The starting design is a nanobody (VHH) that sits against the Cys-tRNA(Pro)/Cys-tRNA(Cys) deacylase of Campylobacter, using all three CDR loops and part of its framework. All structures and binding outcomes here are computed predictions, not measurements.

Starting design: EVQLVESGGGLVQPGGSLRLSCAASGFTSGISIVGWFRQAPGQEREFVALIRWKDGGTDYSDSARGRFTISRDNAKNTVYLQMNSLKPEDTGVYFCAAVVVRGRSSYRAEAYWGQGTQVTVSS

Target: MSHKTNAARFLDELGINYELKSYKVDPERIDAVHIAEDAGLDITQVYKTIVCKADNEFVVACLQGDLSLNLKELAKIAGAKRCELIAIKDLPKITGYIRGGCSPLAMKRKFRTFIDNKALLNDKIYISAGIRGLQIFLSSKDLAKATDALFCDISQA

Folding the sequences together gives this model.
């Protein structure tokens, strides 16, 4: 049985250091806040991956799990008139991932990726490893390098 | 380069107040976020509060919300943390941090940290 996800293999191929953190999956509580609670992690280090449609382009946003995505600001940065969340049912077709296991790494296609600026104030952050029950812990700058992402102000309380 | 200098720390009794200041100097034109973090002995550094430069939006840790207020003085590139109803658990070194963005590349975004100012809440 393979022990590495596509996201982790992607980082290996880039020579990027990371750690893996397992946690028990509660199917009733798969959002980042509850993952942080259940895994004993600091929520300020736990980042969620949100896929949006900016006009006719899919884009990826990474931000702290308990903050809200600023869709107006994301639209502006992406050069779009309008930006909205994709339907959860469409996530696997677009990214290859399911809710609670969506990694910004190794998606089915390359999408423009935006990481919230707050991430730079952490040495390392947790992101999904691409399956429920597994997090990748890596530097935010290395994540940006791996995804060719921009750091932007895209979160709000 | 951005330089951050904290001030306003000290010794205060439980229930007291302190106002911390963080003065930013140098190449400040790309400041995106300024925040406060704290570290108690033997603990990891933890988030306290931040302010977004673009729109003034703020965020607080659960322990700070309702007791602390972050604000800024645009004219002086100075950020304040007003700390009220202080508890012994608030004791630690308080660090100011800033994210500075040059252009849209992640390669050009950097975090800068101050040296810290000690806050001690004790009888």
């Amino acid at each position: 049985m393979s022990h590495k996800t596509n996201a982790a293999r992607f980082l290996d191929e880039l020579g990027i250091n990371y750690e893996l953190k397992s946690y028990k999956v509660d199917p009733e509580r798969i959002d980042a806040v509850h993952i942080a609670e259940d895994a004993g992690l600091d929520i300020t280090q736990v980042y969620k991956t949100i896929v949006c449609k900016a006009d006719n382009e899919f884009v990826v946003a990474c931000l702290q799990g308990d903050l809200s995505l600023n869709l107006k600001e994301l639209a502006k940065i992406a050069g779009a008139k309008r930006c909205e969340l994709i339907a959860i049912k469409d996530l696997p077709k677009i990214t290859g991932y399911i809710r609670g296991g969506c990694s910004p790494l190794a998606m089915k296609r390359k999408f423009r990726t935006f990481i919230d600026n707050k991430a730079l104030l952490n040495d390392k952050i947790y992101i999904s490893a691409g399956i429920r029950g597994l997090q990748i812990f890596l530097s935010s700058k290395d994540l940006a390098k791996a995804t060719d992402a921009l750091f932007c102000d895209i979160s709000q309380a | 380069e951005v330089q951050l200098v904290e001030s306003g720390g000290g010794l205060v009794q439980p229930g007291g107040s302190l106002r911390l200041s963080c003065a930013a100097s140098g190449f400040t034109s790309g400041i995106s976020i300024v925040g406060w973090f704290r570290q108690a002995p033997g603990q990891e550094r933890e988030f306290v509060a931040l302010i977004r430069w673009k729109d003034g939006g703020t965020d607080y840790s659960d322990s700070a919300r309702g007791r602390f207020t972050i604000s800024r003085d645009n004219a002086k590139n100075t950020v304040y943390l007003q700390m009220n109803s202080l508890k012994p658990e608030d004791t630690g070194v308080y660090f100011c941090a800033a994210v500075v963005v040059r252009g849209r590349s992640s390669y050009r975004a950097e975090a800068y940290w101050g040296q810290g100012t000690q806050v001690t809440v004790s009888s």

Numbering is sequential along each chain, with no antibody scheme. The binder's Ile33, Phe37, Phe47, Leu50, Val99, Ala111 and Trp113 cover a helical patch formed by target Asn117, Lys118, Leu120 and Leu121. In CDR2, binder Asp59 and Lys54 form salt bridges with target Lys118 and Glu73 respectively, and binder Arg52 hydrogen-bonds to target Ser155. Each design mutates the running best, initially this nanobody.

## Design 1

Binder Ala111, in CDR3, rests against target Leu120. Would Ala111→Met be a step backward?

Prediction: Yes, binding worsens greatly, and Ala111 stays. The variant cannot be placed reliably on the target. A long methionine may not fit where a methyl group did.

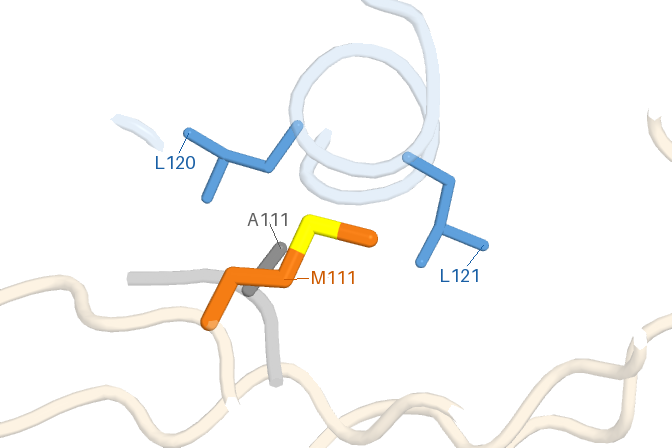
Ala111→Met, with the old side chain gray, the new one orange, and target Leu120 and Leu121 blue. Only one of the repeated predictions is pictured each time, with dashes for its possible hydrogen bonds; a bond that most other predictions lack is treated as absent in the text.

## Design 2

Binder Lys54 pairs with target Glu73 but lies near the like charge of target Lys76. What verdict would you give Lys54→Tyr?

Prediction: Unfavourable; binding goes down, and lysine stays. Tyrosine still touches Glu73 but cannot form a salt bridge, and binder Arg52 loses a hydrogen bond to target Ser155. These losses probably outweigh any relief from repulsion.

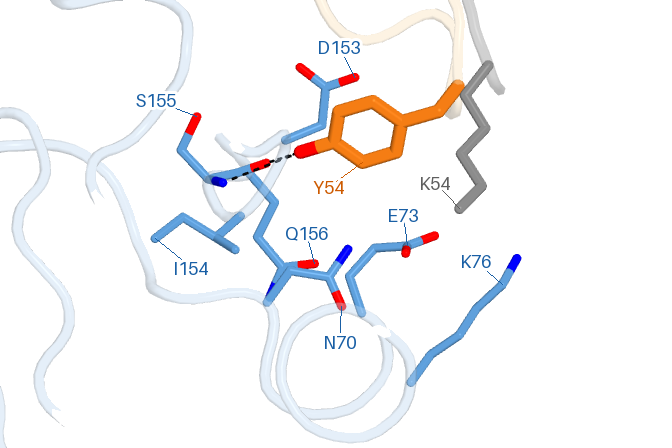
Lys54→Tyr with target Glu73, Lys76 and Ser155.

## Design 3

Binder Leu50, in CDR2, lies against target Lys118, while framework Ala97 grazes target Leu121. Does Leu50→His/Ala97→Ser weaken or strengthen the modelled grip?

Prediction: It weakens it sharply, and neither mutation is kept. His50 hydrogen-bonds to Lys118 and reaches Leu121, while Ser97 remains marginal. However, binder Phe47, Ala111 and Trp113 lose their packing on the helical patch. Added polarity may unsettle this hydrophobic face, though neither mutation is tested alone.

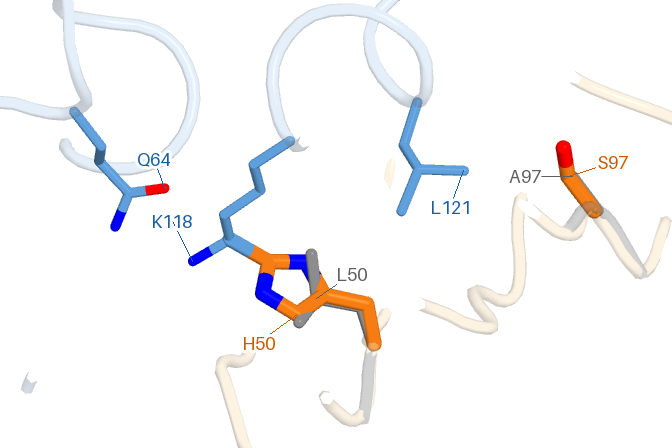
Leu50→His/Ala97→Ser with target Gln64, Lys118 and Leu121, the old binder overlaid on the new pose.

## Design 4

Binder Val99, in CDR3, nestles among target Asn117, Leu120 and Leu121. Is it correct to expect Val99→Trp to outperform the running best?

Prediction: No, it underperforms by a wide margin, and valine stays. No dependable binding arrangement emerges. The indole ring is probably too large for a space that valine already fills.

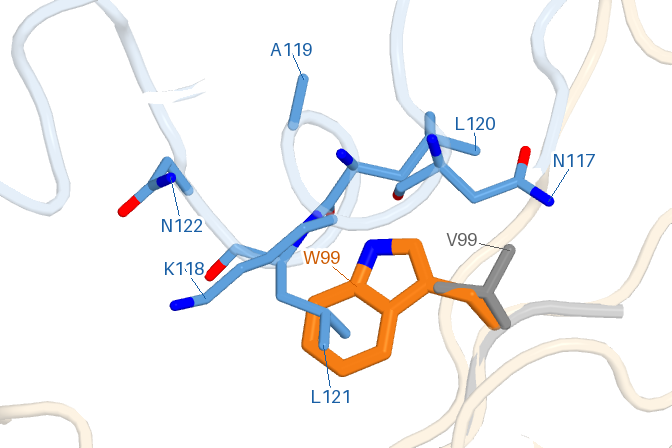
Val99→Trp overlaid on the earlier pose, with target Asn117, Leu120 and Leu121.

## Design 5

Binder Arg102 and Ser105, in CDR3, make no lasting contact with the target. Would Arg102→Leu/Ser105→Thr be a step backward?

Prediction: No, more like standing still, so the running best is unchanged. Neither new residue engages the target, which may explain the tolerance, although binder Phe47 loses its packing against target Lys118.

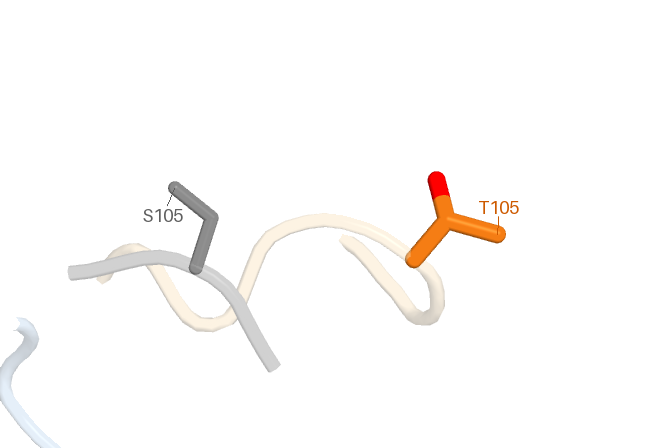
Ser105→Thr, the old binder overlaid on the new pose, with no target residue close enough to draw.

## Design 6

Binder Arg104, also in CDR3, has no consistent partner on the target. What verdict would you give Arg104→Ser?

Prediction: Neutral; binding is flat, and the mutation is not kept. Serine finds no partner either, suggesting that arginine's length and charge matter little here.

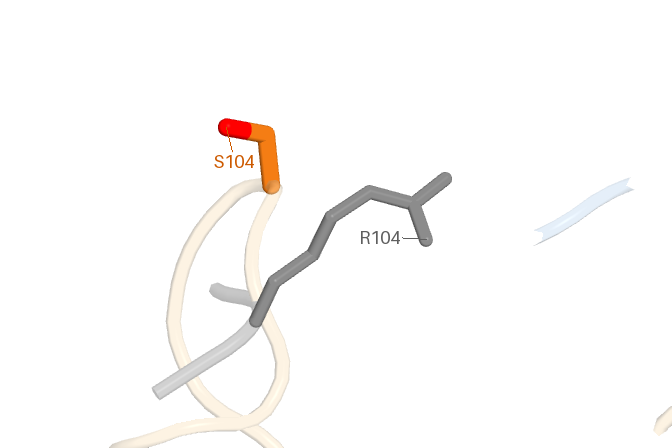
Arg104→Ser, the old binder overlaid on the new pose, with no target residue in drawing range.

## Design 7

Binder Ser106, in CDR3, brushes target Leu150 and Phe151. Does Ser106→Arg weaken or strengthen the modelled grip?

Prediction: It strengthens it, and this becomes the running best. Arg106 makes no stable target contact in this structure, so the contacts do not explain the gain.

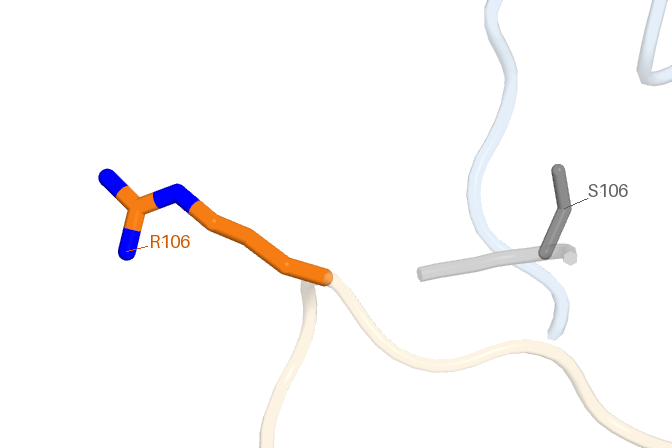
Ser106→Arg, the old binder overlaid on the new pose, with no target residue near enough to show.

## Design 8

Binder Ser29, in CDR1, has no regular target contact, while binder Lys54 still pairs with target Glu73 near target Lys76. Is it correct to expect Ser29→Phe/Lys54→Arg to outperform the running best?

Prediction: Yes, it outperforms it, and both mutations are carried forward. Arg54 forms salt bridges with target Glu73 and Asp153 and hydrogen-bonds to the backbone of target Ser155, although binder Ser32 loses a hydrogen bond to Asp153. Phe29 finds no partner. Arginine's broad guanidinium group plausibly helps by linking both acids, but the two mutations' effects cannot be separated.

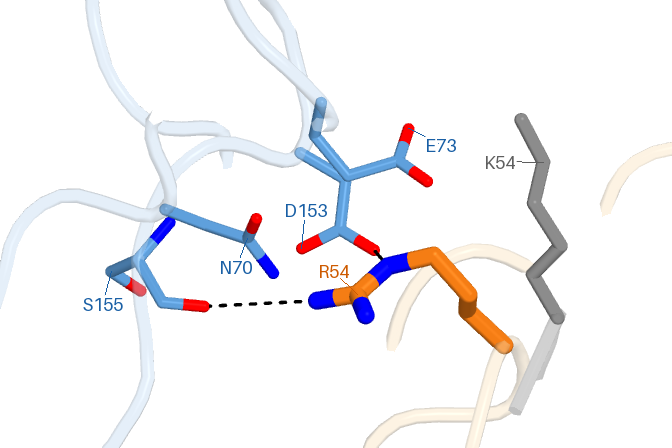
Lys54→Arg with target Asn70, Glu73, Asp153 and Ser155.

## Design 9

Binder Arg52 hydrogen-bonds to target Ser155 and leans on target Gln156. Binder Tyr107, in CDR3, skims target Leu150. Would Arg52→Val/Tyr107→Met be a step backward?

Prediction: Yes, binding worsens, and both mutations are dropped. Met107 settles against target Ile77, Leu150 and Cys152, but Val52 only grazes the target, and binder Arg54 loses its bridge to target Glu73. The lost polar contacts may cost more than the new packing returns.

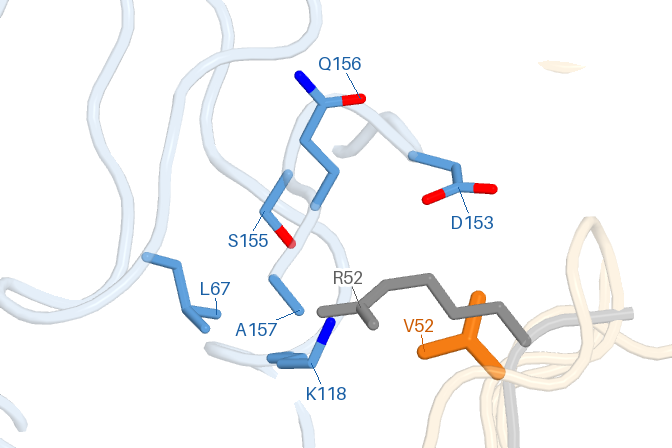
Arg52→Val with target Lys118, Asp153, Ser155 and Gln156.

## Design 10

Binder Ala109, in CDR3, lightly touches target Asn117, Leu120 and Phe151. What verdict would you give Ala109→Tyr?

Prediction: Neutral; binding is flat, and alanine stays. The ring packs against Asn117 and Phe151, but binder Arg52 loses its hold on target Gln156 and the backbone of target Ser155. Gains and losses appear to cancel.

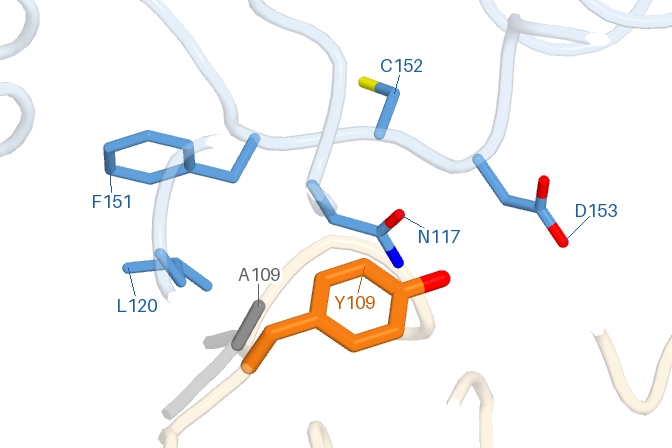
Ala109→Tyr with target Asn117, Leu120 and Phe151.

## Design 11

Binder Gly103, in CDR3, makes no sustained target contact. Does Gly103→Pro weaken or strengthen the modelled grip?

Prediction: It strengthens it, and Pro103 joins the running best. Proline has no partner itself, but binder Tyr107 now lies against target Lys141 and Ala144, and binder Ile33 against target Asn117. Replacing flexible glycine with proline may hold the loop in a shape that suits the target.

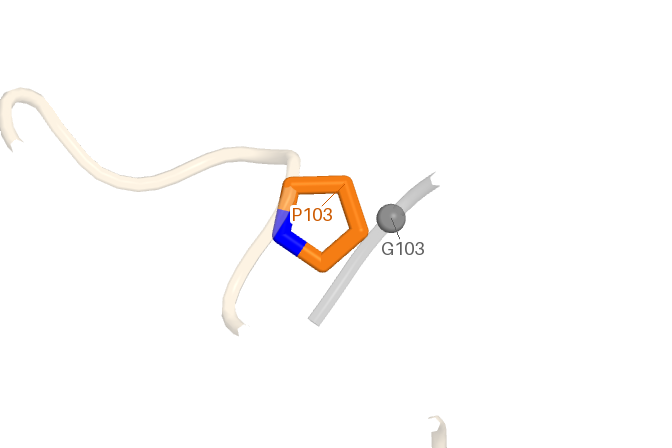
Gly103→Pro, with no target residue close enough to draw.

## Design 12

Binder Ile33, in CDR1, contacts target Asn117, Lys118 and Leu121. Is it correct to expect Ile33→Leu to outperform the running best?

Prediction: No, performance is on par, and isoleucine stays. Leucine touches the same residues, so hydrophobic bulk seems to matter more than where the side chain branches.

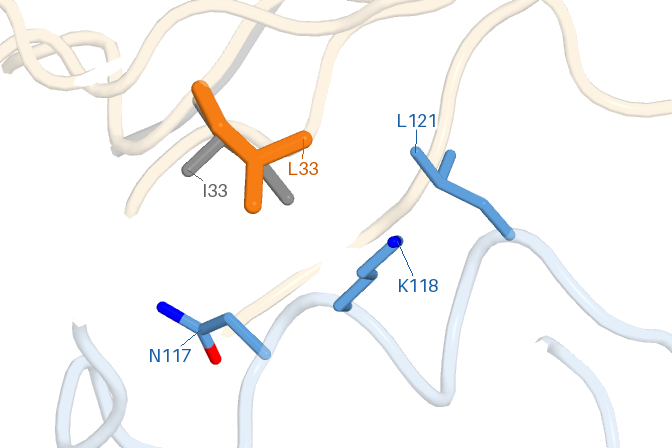
Ile33→Leu with target Asn117, Lys118 and Leu121.

## Design 13

Binder Ser32, in CDR1, hydrogen-bonds to target Asn117, and binder Leu50 rests on target Lys118. Would Ser32→Arg/Leu50→Ile be a step backward?

Prediction: Yes, binding worsens, and neither mutation is kept. Ile50 maintains the Lys118 contact, whereas Arg32 merely brushes Asn117. The missing hydrogen bond is a plausible cause, though altered branching at binder position 50 could contribute.

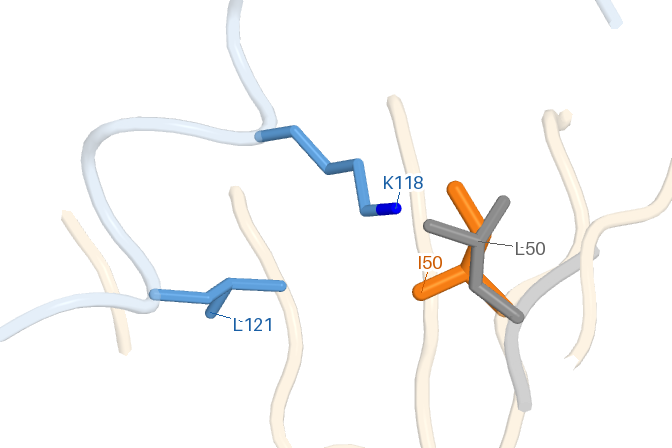
Leu50→Ile with target Lys118 and Leu121.

## Design 14

Binder Phe29 has no lasting target contact, while binder Arg54 bridges target Glu73 and Asp153. What verdict would you give Phe29→Ser/Arg54→Lys?

Prediction: Unfavourable; binding goes down, so Phe29 and Arg54 stay. Ser29 has no partner. Lys54 pairs with Glu73 but not Asp153, and sits near the positive charge of target Lys76. This fits the explanation for Design 8, though again both positions change together.

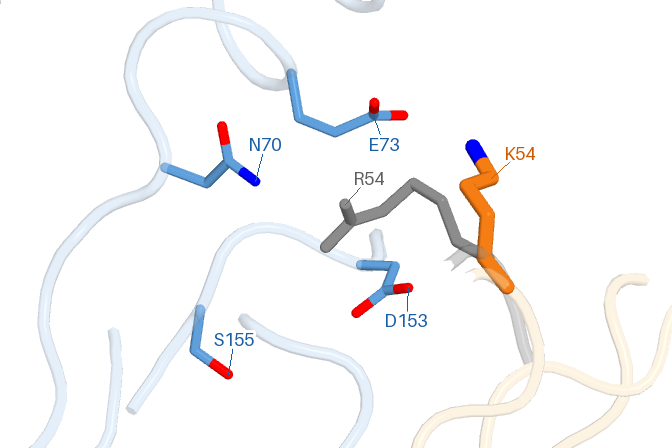
Arg54→Lys with target Glu73, Asp153 and Ser155.

## Design 15

Binder Arg52 holds target Ser155 and Gln156, while binder Val99 fits among target Asn117, Leu120 and Leu121. Does Arg52→Tyr/Val99→His weaken or strengthen the modelled grip?

Prediction: It weakens it greatly, and the running best stands. The variant has no trustworthy placement from which to read contacts. As with tryptophan, a ring at binder position 99 may crowd the target helix, and removing Arg52 may add to the cost.

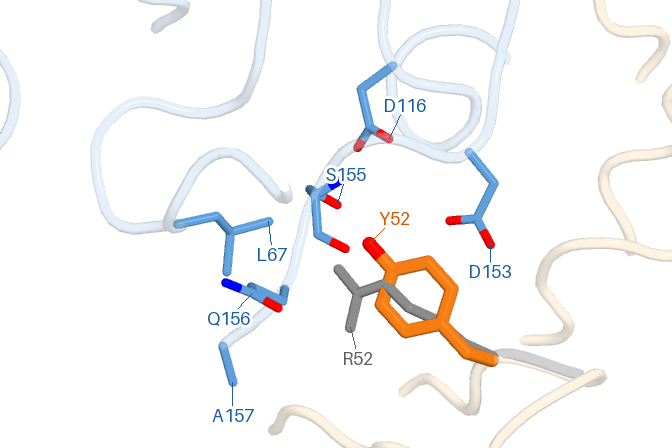
Arg52→Tyr overlaid on the earlier pose, with target Asp153, Ser155 and Gln156.

## Design 16

Binder Asp59 forms a salt bridge with target Lys118, and in the running best binder Arg106 lies against target Lys145. Is it correct to expect Asp59→Asn/Arg106→Asn to outperform that design?

Prediction: No, it underperforms badly and is set aside. Neutral Asn59 loses the bridge and only skims target Leu67, while Asn106 has no steady partner. Binder Arg54 also loses its bridge to target Glu73, and binder Tyr107 its packing on target Lys141. Removing the two charges seems to loosen the wider interface, with each one's share unknown.

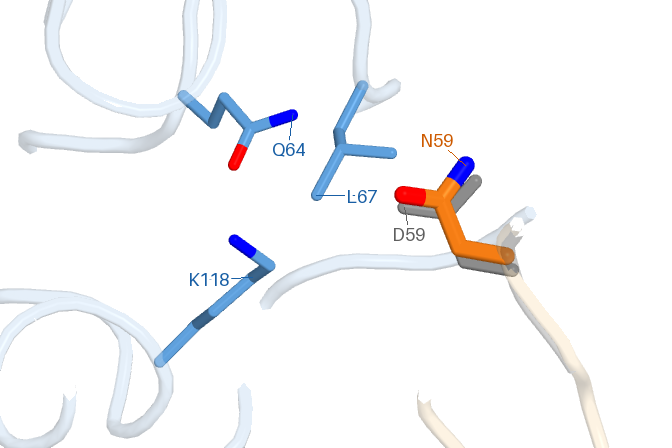
Asp59→Asn with target Gln64, Leu67 and Lys118.

## Design 17

Binder Leu50 and Arg106 touch target Lys118 and Lys145 respectively. Would Leu50→Phe/Arg106→Asp be a step backward?

Prediction: Yes, binding worsens greatly, and neither mutation is kept. Phe50 still touches Lys118, but Asp106 has no stable contact, and the salt bridges from binder Asp59 to target Lys118 and from binder Arg54 to target Glu73 disappear. The larger ring may displace Lys118, and the charge reversal may disturb CDR3; either or both could be responsible.

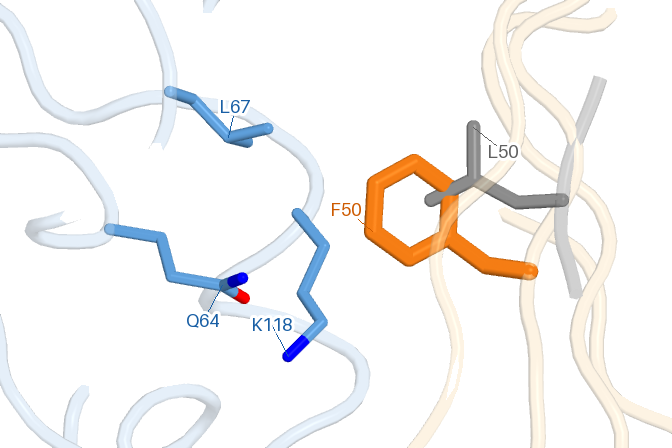
Leu50→Phe with target Gln64, Leu67 and Lys118.

## The overall best

Design 11 is the overall best, carrying Ser29→Phe/Lys54→Arg/Gly103→Pro/Ser106→Arg. It is predicted to bind far better than the starting design, and its interface is modelled with confidence.

Final design: EVQLVESGGGLVQPGGSLRLSCAASGFTFGISIVGWFRQAPGQEREFVALIRWRDGGTDYSDSARGRFTISRDNAKNTVYLQMNSLKPEDTGVYFCAAVVVRPRSRYRAEAYWGQGTQVTVSS

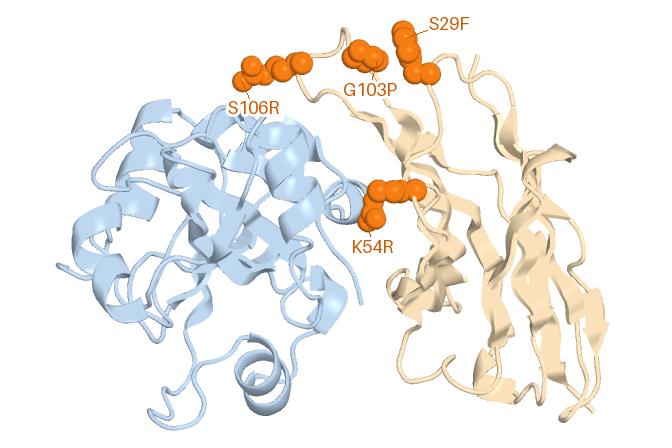
The whole final complex, with the target pale blue, the binder pale orange and the side chains that differ from the start as orange spheres.

## What this target wants

The predictions favour a closely fitted hydrophobic face against the target's Asn117 to Leu121 patch. On the binder, that means small Ala111, compact Val99, Leu50 and either isoleucine or leucine at 33, supported by framework aromatics Phe37, Phe47 and Trp113.

Around that face, they favour matched polar partners: binder Ser32 for target Asn117, binder Asp59 for target Lys118, binder Arg52 for target Ser155, and binder Arg54 for target Glu73 and Asp153. Much of this evidence comes from paired mutations, and Arg54 is always accompanied by binder Phe29.

In CDR3, binder Pro103 and Arg106 each improve predicted binding, possibly through loop shape. In the final model, binder Arg106, Tyr107, Arg108 and Glu110 extend the interface over target Lys141, Ala144, Lys145, Leu150 and Phe151. The substitutions tried at binder positions 102, 104, 105 and 109 make little difference.

The predictions disfavour bulky side chains at binder positions 99 and 111, designs with a ring at 50, and designs that give up the polar partners at 32, 52, 54 or 59, even when they gain packing elsewhere.